# Mutations in a minibinder against a MurNAc-LAA domain-containing protein

The starting design was a 93-residue minibinder modelled against a MurNAc-LAA domain-containing protein from Eubacteriales. All structures and binding outcomes here were computed, with no experimental measurement behind them.

Target sequence: MYGDDRQTHIQDSGPPSGSDTHSGGDRRFPHPPHGGDDPGKVSASGIKEKEINLAIALKCRTVLEQNGIRVLMTRETDCSLEDSGVSNKKASDLRNRKASITGAAPNCAVSIHQNSFPDSSQHGAQVFYQAGNENSQRLASLIQAQTVYLTGEENKREIKPNSDYYLLRDNAVPTVIAEVCFLSNPSEAEMITDENMQEKAAFAIAMGIMQYLYS

Starting design: MEKERKKVVKFLIKLVLEFREKSKIGIEIQFKVAREEEKDNYYVVDVKYYVKKSEENLKLAKEFREKFKKFLKEFNKKNDDVKFFQKIVLIPS

In silico complex, binder last:
């Protein structure tokens, strides 16, 4: 730990893609194949999702740094770190992300995601934590409580333990996955493309982190 | 992080949560406690208020401002080395 400075690891996360088209080129709006049964918004959201996650993470970093908290980010730009191709590349990327977190030994880590579900009426932010990790559970609870500023009083979701996410398994650093909204919900997908709403989401996450660090 | 900034941030967190409850989410408050770039011992506390339009919420926002102003006045009196100044940011409706 660095003296009075606290360190938080923020990760912009979307599902790794074998055909990630955000790596370094002029292709800013790749169009995933439509199979006729795909929701049109979900297809467009695949690319927007990655950009939205990064935008919220960068805004979150800004809030934390402006309040005197050190931030380490896994990625600061829209460039691939060897994340194209088959499933072993996905597993390698997740292993590298986890190793980055444990190697830096921050006070906590937050991975920013967008949720999706076949029922397009699902809504509301949800934070997942490491099963059996009291600090991870506390961090998740503090972030979840702040989501009322983003999704309003109708968010009835509660934090949930999860061992399906690789980052939430066997991680000594208290880590959470913050699913900001449901991109499968047309209203929430439109909402989260708004820069002011991205700032609100970023502050909600940062507020939870600050409460965790300063408790 | 500097010990004095941490104390101010902790008070702000506590106060924001108090007024969130008092207003039943009618007031959202964002803040930053930033070191003044040109003055080594000065911090500027920017507070941005988002207020659902109502006389009650405007009164609560004013109460927050006065409570934080009082805290900073007392904090600055006790601290010779570092000073904190509140700056009000426009409240979009």
């Amino acid at each position: 730990m660095y003296g009075d400075d606290r360190q938080t690891h923020i990760q912009d996360s979307g599902p790794p893609s074998g055909s990630d088209t955000h790596s370094g080129g002029d292709r800013r709006f790749p169009h995933p194949p439509h199979g006729g049964d795909d929701p049109g918004k979900v297809s467009a959201s695949g690319i927007k999702e990655k950009e939205i996650n990064l935008a919220i993470a960068l805004k979150c970093r800004t809030v934390l740094e402006q309040n005197g908290i050190r931030v380490l980010m896994t990625r600061e730009t829209d460039c691939s770190l060897e994340d194209s191709g088959v499933s072993n590349k996905k597993a390698s990327d997740l292993r590298n992300r986890k190793a980055s977190i444990t190697g830096a030994a921050p006070n906590c880590a937050v991975s920013i995601h967008q949720n999706s579900f076949p029922d397009s009426s699902q809504h509301g932010a949800q934070v997942f934590y490491q099963a059996g990790n009291e600090n991870s559970q506390r961090l998740a609870s503090l972030i979840q409580a702040q989501t009322v500023y983003l999704t309003g009083e109708e968010n009835k979701r509660e934090i949930k333990p999860n061992s399906d996410y690789y980052l939430l398994r066997d991680n000594a650093v208290p880590t959470v996955i913050a699913e900001v909204c449901f991109l499968s919900n047309p209203s929430e997908a439109e909402m989260i493309t708004d820069e002011n709403m991205q700032e609100k989401a970023a502050f909600a996450i940062a507020m939870g982190i600050m409460q965790y660090l300063y408790s | 992080m500097e010990k004095e900034r941490k104390k101010v941030v902790k008070f702000l967190i506590k106060l924001v949560l108090e007024f969130r409850e008092k207003s039943k989410i009618g007031i959202e408050i964002q803040f930053k406690v930033a070191r003044e770039e040109e003055k080594d011992n000065y911090y500027v506390v920017d507070v941005k208020y988002y207020v659902k339009k109502s006389e009650e919420n405007l009164k609560l926002a004013k109460e927050f401002r006065e409570k934080f102003k009082k805290f900073l006045k007392e904090f600055n009196k006790k601290n010779d080395d570092v000073k904190f100044f509140q700056k009000i940011v426009l409240i979009p409706s």

The binder's first helix lay across target Met207, Met210, Gln211 and Tyr214. Its first strand ran past target Lys200 and Phe203, and its backbone hydrogen-bonded to target Asn67. Below, mutated positions belong to the binder, and target residues are marked as such.

## 1. Positions 20, 28 and 29

This variant had leucine in place of Arg20, threonine in place of Glu28 and glycine in place of Ile29. Arg20 and Glu28 had contacted target Tyr149, Glu28 also forming a salt bridge with target Lys200; Ile29 had grazed target Phe203.

The mutations greatly hurt predicted binding. No reliable pose emerged, perhaps because the salt bridge was removed and glycine loosened the strand.

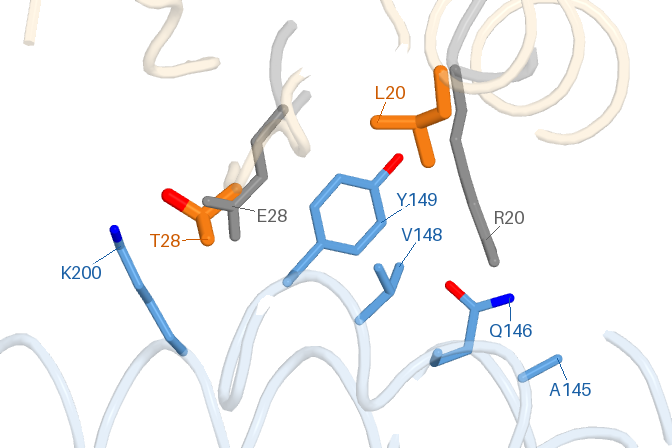
Thr28 and Leu20 overlaid on the earlier pose near target Tyr149 and Lys200, with old side chains gray, new ones orange and target residues blue. Each close-up shows one of several predicted models, with close polar atoms joined by dashes; a bond that most other predictions lack is treated as absent in the text.

## 2. Positions 6, 20 and 30

Arginine stood in place of Lys6, glutamine in place of Arg20 and methionine in place of Gln30. The originals had touched target Tyr214, Tyr149 and Phe203, respectively.

The variant gained predicted affinity and became the working design. Arg6 contacted target Tyr214 and, despite their like charges, the target's own Arg6. Gln20 hydrogen-bonded to target Gln146, while Met30 lay against target Glu199, Lys200 and Phe203. Methionine's flexible, nonpolar chain plausibly suited that surface, though its contribution was not isolated.

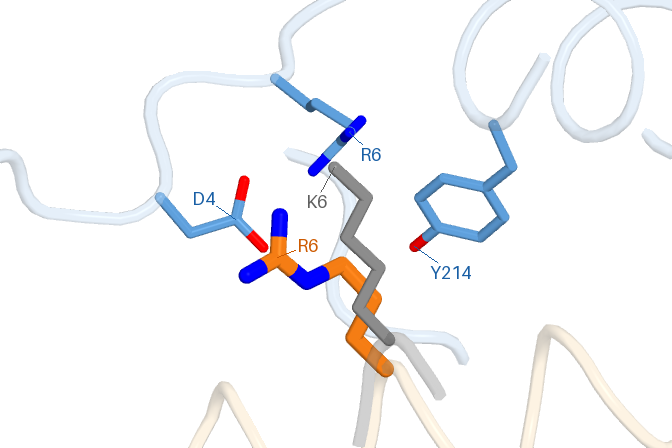
Arginine in place of Lys6, beside target Asp4, Arg6 and Tyr214.

## 3. Positions 17, 20 and 34

The mutations were lysine in place of Leu17, methionine in place of Gln20 and glycine in place of Ala34. Leu17 had rested on target Met207 and Gln211, Gln20 had bonded to target Gln146, and Ala34 had skimmed target Gln66.

Relative to the working design, the modelled interaction was much weaker. All three replacements made only marginal contact. Losing both nonpolar packing and a hydrogen bond was a likely cause.

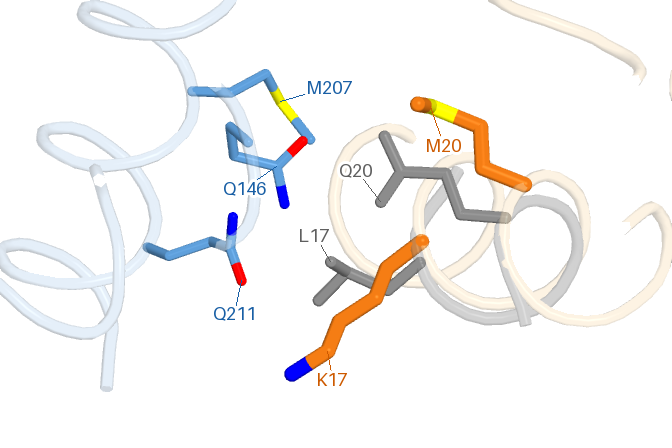
Lys17 and Met20 near target Gln146, Met207 and Gln211.

## 4. Positions 9 and 31

Isoleucine was placed at Val9, which had touched target Asn67 and Tyr214, and glutamine at Phe31, which had contacted target Asn67, Phe203, Met207 and Met210.

The variant was predicted to bind far more weakly than the working design and had no dependable pose. A polar amide probably substituted poorly for the ring on this hydrophobic patch, although Ile9 may have contributed.

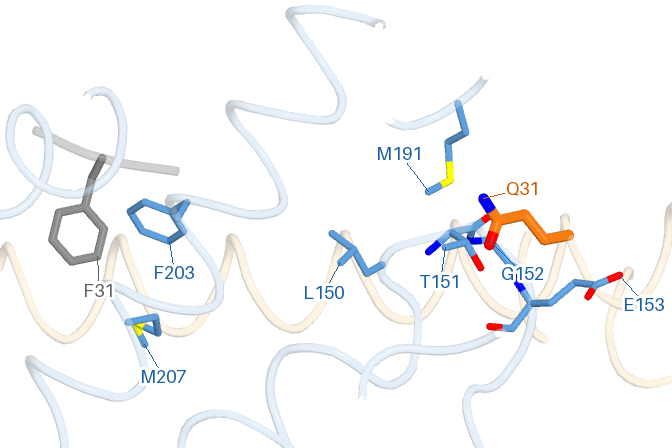
Glutamine in place of Phe31, overlaid on the earlier pose with target Phe203 and Met207.

## 5. Positions 17 and 34

This variant had alanine in place of Leu17, the neighbor of target Met207 and Gln211, and proline in place of Ala34, at the edge of target Gln66.

Computed binding was much lower. Ala17 scarcely reached its partners, Pro34 had no lasting contact, and Arg5, Arg6 and Met30 each lost one. Alanine was probably too short, and proline may have distorted the strand.

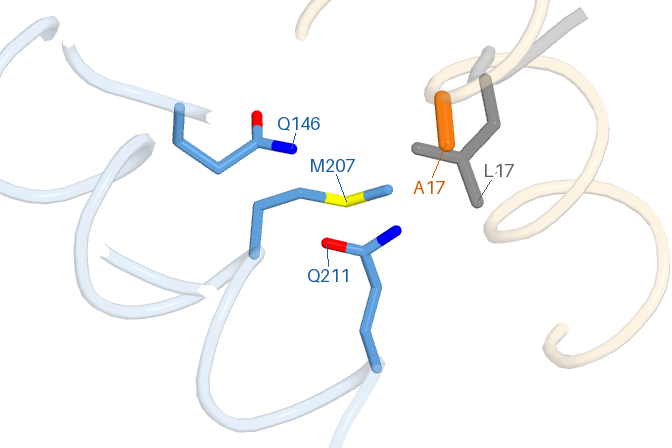
Alanine in place of Leu17, near target Met207 and Gln211.

## 6. Positions 31, 32 and 50

Tyrosine stood in place of Phe31 on the hydrophobic patch, asparagine in place of Lys32 beside target Gln66, and aspartate in place of Tyr50 beside target Lys200.

The prediction was a looser complex. Tyr31 and Asn32 hydrogen-bonded to target Asn67 and Gln66, and Asp50 paired with target Lys200. However, Tyr31 lost both target methionines and Val33 lost its backbone bond. The new polar contacts apparently did not compensate.

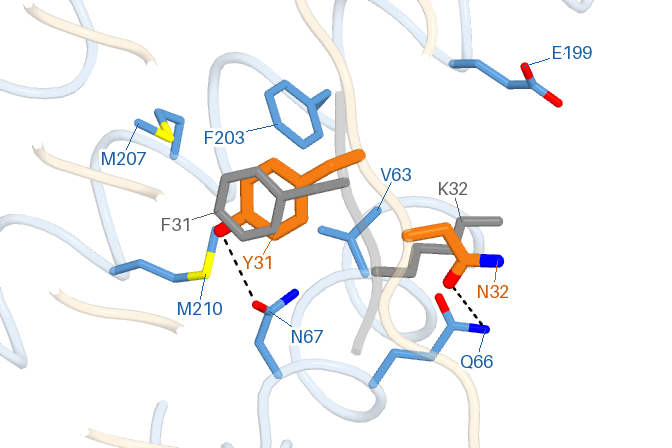
Tyr31 and Asn32 near target Gln66, Asn67, Phe203, Met207 and Met210.

## 7. Positions 2 and 33

The mutations were aspartate in place of Glu2, which had no stable contact, and alanine in place of Val33, whose backbone had bonded to target Asn67.

They helped predicted binding and were carried forward. Asp2 made no stable contact either, while Ala33 kept its bond and added one to the backbone of target Gln66. The smaller side chain may have let the strand settle closer.

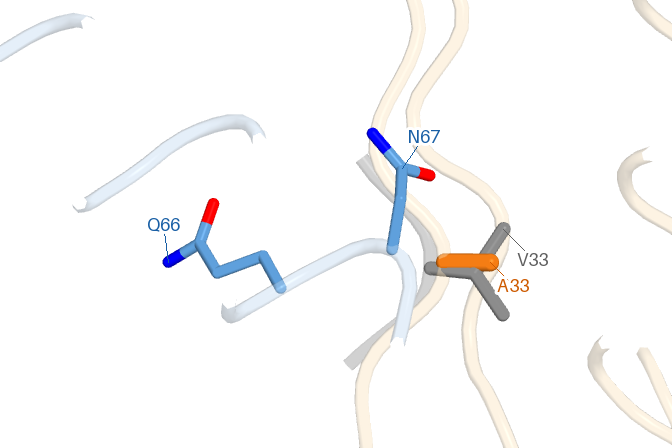
Alanine in place of Val33, beside target Gln66 and Asn67.

## 8. Positions 20, 30 and 34

This variant had arginine in place of Gln20, tyrosine in place of Met30 and proline in place of Ala34. Gln20 had been touching target Tyr149, Met30 target Glu199, Lys200 and Phe203, and Ala34 target Gln66.

It lost much of its predicted affinity. Arg20 bonded to target Gln146, but the pose shifted, Tyr30 retained only target Phe203, and Pro34 and Arg5 lost contacts. The rigid ring or the proline may have unseated the strand.

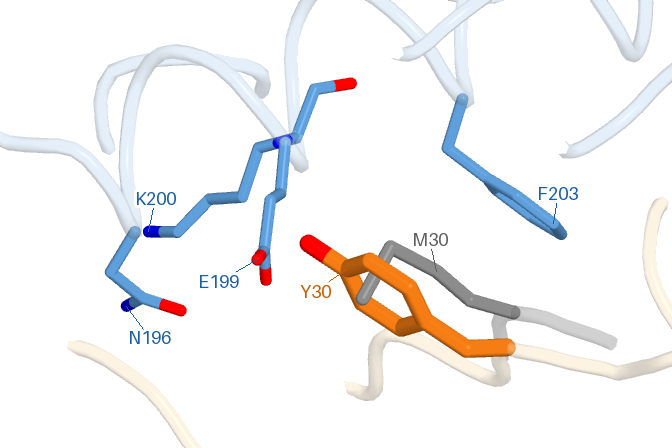
Tyrosine in place of Met30, near target Glu199, Lys200 and Phe203.

## 9. Positions 25, 28 and 38

Glycine stood in place of Ile25, phenylalanine in place of Glu28 and lysine in place of Glu38. Ile25 had contacted target Val148, Tyr149 and Glu154; Glu28 had touched target Tyr149 and paired with target Lys200; Glu38 had no regular partner.

The modelled interaction was stronger, making this the working design. Gly25 hardly touched the target and Lys38 remained free, while Phe28 lay against target Leu150 and Lys200. Packing against leucine and lysine's hydrocarbon stem may have outweighed the lost salt bridge.

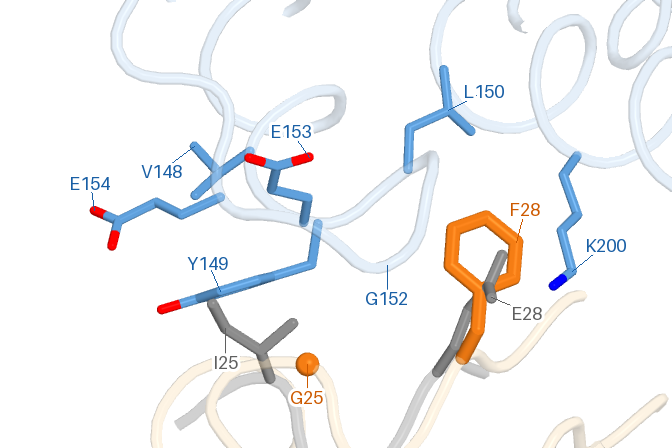
Phe28 and Gly25 near target Tyr149, Leu150 and Lys200.

## 10. Positions 13, 34 and 47

The mutations were valine in place of Ile13, isoleucine in place of Ala34 and aspartate in place of Val47. Ile13 had rested on target Met207 and Met210, and Ala34 on target Gln66; Val47 lay outside the interface.

Against the working design, the variant was expected to bind far more weakly. It adopted a different pose, with Val13 touching both methionines and target Gln211, and Ile34 only brushing target Gln66. The contacts did not single out a cause.

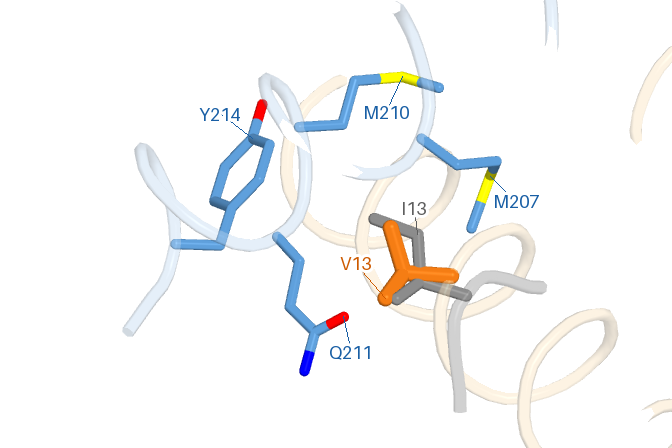
Valine in place of Ile13, near target Met207, Met210 and Gln211.

## 11. Positions 13, 44 and 53

Valine in place of Ile13, over the target methionines, was combined with leucine in place of Val44 and aspartate in place of Lys53, both outside the interface.

Predicted binding was lower. Val13 reached target Gln211 but lost target Met210, while Phe28, Phe31 and Tyr50 also lost contacts. The shorter side chain may have filled the site less well.

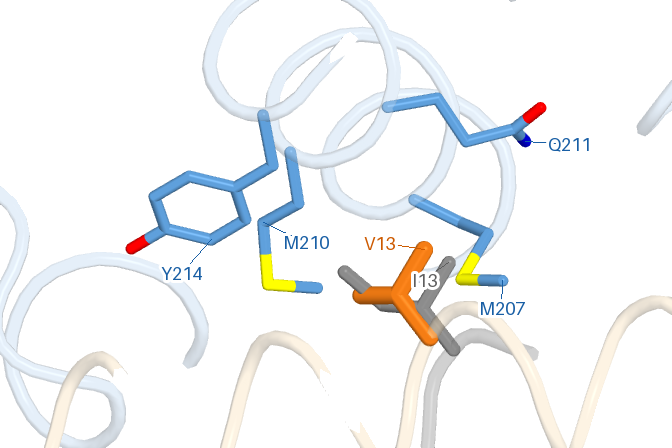
Valine in place of Ile13, with target Met207, Met210, Gln211 and Tyr214.

## 12. Positions 13 and 34

This variant had only valine in place of Ile13, on the target methionines, and isoleucine in place of Ala34, on target Gln66.

The complex was predicted to be much looser. Val13 kept both methionines, but Ile34 made little contact and Tyr50 lost target Asn196. This pair therefore sufficed for a large loss without Asp47, although the contacts explained little of it.

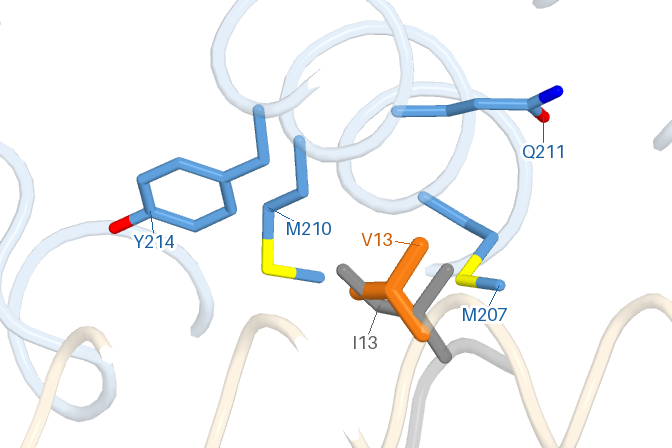
Valine in place of Ile13, beside target Met207 and Met210.

## 13. Positions 5 and 52

Glutamine stood in place of Arg5, which had bonded to the backbone of target Gln66 and touched target Asn67 and Gly68. Threonine stood in place of Lys52, which had grazed target Gly152.

Predicted binding was essentially unchanged, and the working design was retained. Gln5 made only faint contact and Thr52 none that lasted, suggesting that these peripheral interactions contributed little.

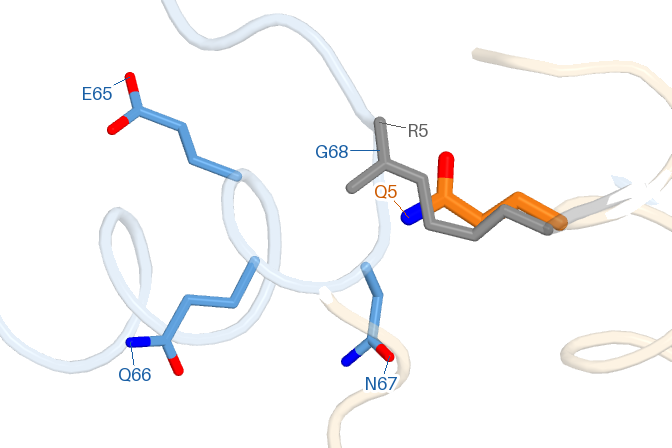
Glutamine in place of Arg5, near target Gln66, Asn67 and Gly68.

## 14. Positions 2 and 10

The mutations were serine in place of Asp2, which had skimmed target Asp4, and glutamate in place of Lys10, which had lain against target Tyr214.

The variant roughly kept its predicted affinity and was not adopted. Ser2 had no partner, while Glu10 still contacted the ring, so that contact probably depended little on charge.

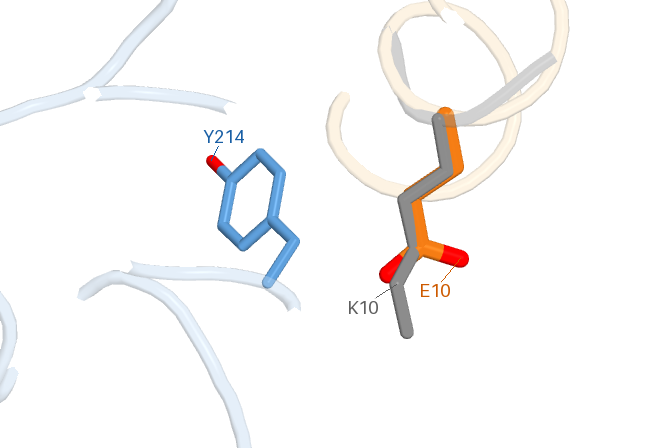
Glutamate in place of Lys10, beside target Tyr214.

## 15. Positions 9, 34 and 52

This variant had leucine in place of Val9, isoleucine in place of Ala34 and glutamine in place of Lys52. Val9 had touched target Asn67 and Tyr214, Ala34 target Gln66, and Lys52, lightly, target Gly152.

The modelled interaction was weaker. Lys10 gained a bond to the backbone of target Tyr214, but Leu9 lost that residue, Ile34 barely met target Gln66, and Arg5 lost its hydrogen bond. Extra bulk at 9 or 34 may have disturbed the fit.

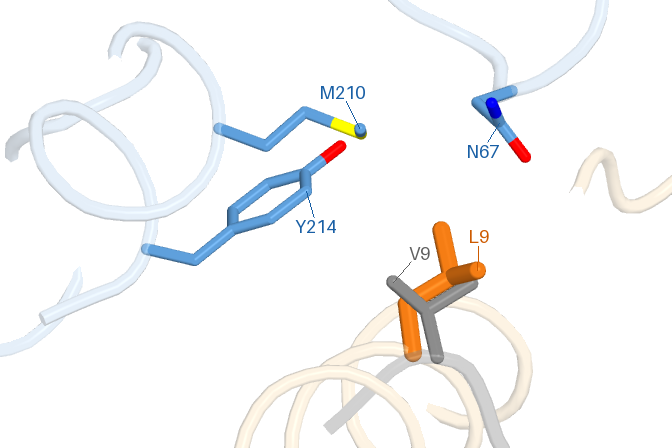
Leucine in place of Val9, near target Asn67, Met210 and Tyr214.

## 16. Positions 80 and 86

Proline stood in place of Asp80, in a loop, and phenylalanine in place of Gln86, in the third strand. Neither original had a stable target contact.

The variant was predicted to bind more tightly and became the working design. Both positions stayed outside the interface, and Val9 and Lys24 each lost a contact. The contacts did not explain the gain; a steadier binder fold was one possibility.

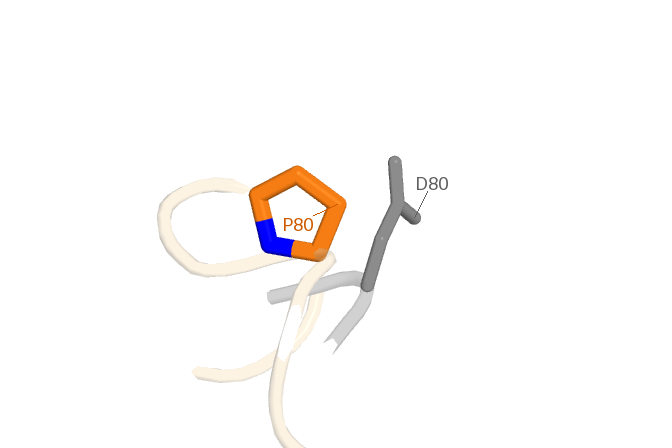
Proline in place of Asp80, with no target residue close enough to draw.

## 17. Positions 25, 33 and 89

The mutations were isoleucine in place of Gly25, which had brushed target Tyr149, valine in place of Ala33, backbone-bonded to target Asn67, and glutamate in place of Val89, away from the target.

Computed binding held steady, and the working design stood. Ile25 reached target Gly152 and Glu153, Val33 kept the bond, and Phe28 gained target Tyr149 and Phe203. Small residues at 25 and 33 thus appeared dispensable in this background.

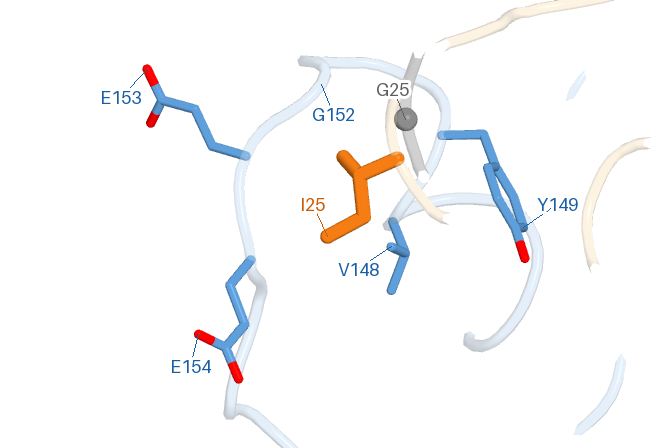
Isoleucine in place of Gly25, near target Tyr149, Gly152 and Glu153.

## 18. Positions 13, 31 and 50

This variant had lysine in place of Ile13, isoleucine in place of Phe31 and glutamine in place of Tyr50. Ile13 and Phe31 had shared target Met207 and Met210, and Tyr50 had rested on target Lys200.

The prediction was far looser binding, with no trustworthy pose. Adding a charge and removing a ring probably disrupted the hydrophobic center of the interface.

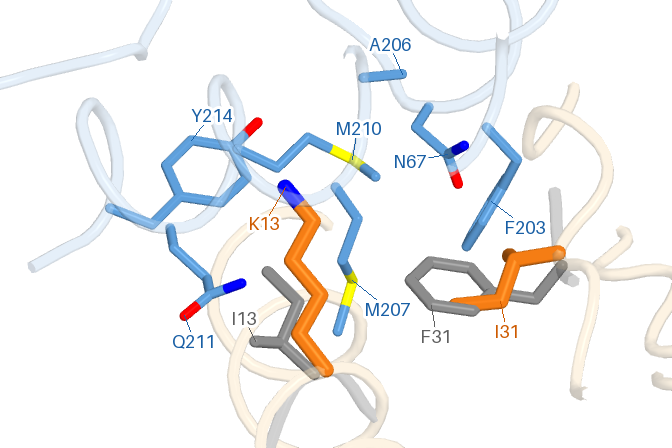
Ile31 and Lys13 overlaid on the earlier pose, near target Phe203, Met207 and Met210.

## The final design and what the predictions favored

Variant 16 was the best overall, with a confidently modelled interface and far better predicted binding than the start. It carried Asp2, Arg6, Gln20, Gly25, Phe28, Met30, Ala33, Lys38, Pro80 and Phe86.

Final design: MDKERRKVVKFLIKLVLEFQEKSKGGIFIMFKAAREEKKDNYYVVDVKYYVKKSEENLKLAKEFREKFKKFLKEFNKKNPDVKFFFKIVLIPS

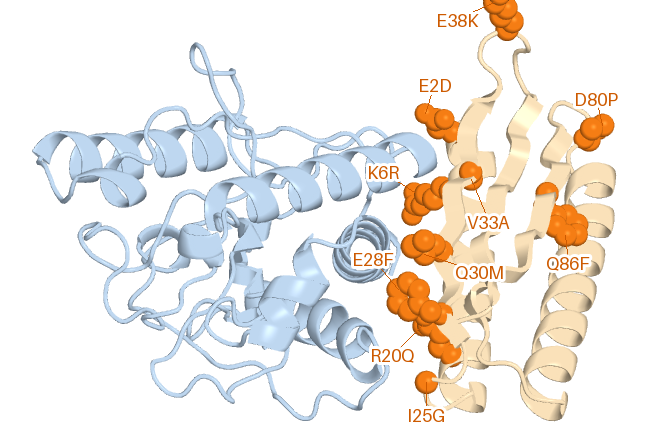
The final complex, with the target pale blue, the binder pale orange and side chains differing from the start as orange spheres.

The predictions favored covering target Phe203, Met207 and Met210 with nonpolar side chains: isoleucine at binder position 13, leucine at 17 and phenylalanine at 31, with Val9 against target Tyr214. Met30 and Phe28 extended this packing to target Glu199, Lys200 and Leu150, alongside Tyr50 and a salt bridge from Lys48 to target Glu199. The backbone at 31 and 33 held the strand to target Asn67, while positions 5, 10 and 25 tolerated change.

The predictions argued against charged, polar or smaller residues at 13, 17 and 31, larger ones at 9, and glycine, proline or isoleucine in place of Ala34. Because mutations always came in groups, these preferences remained inferences.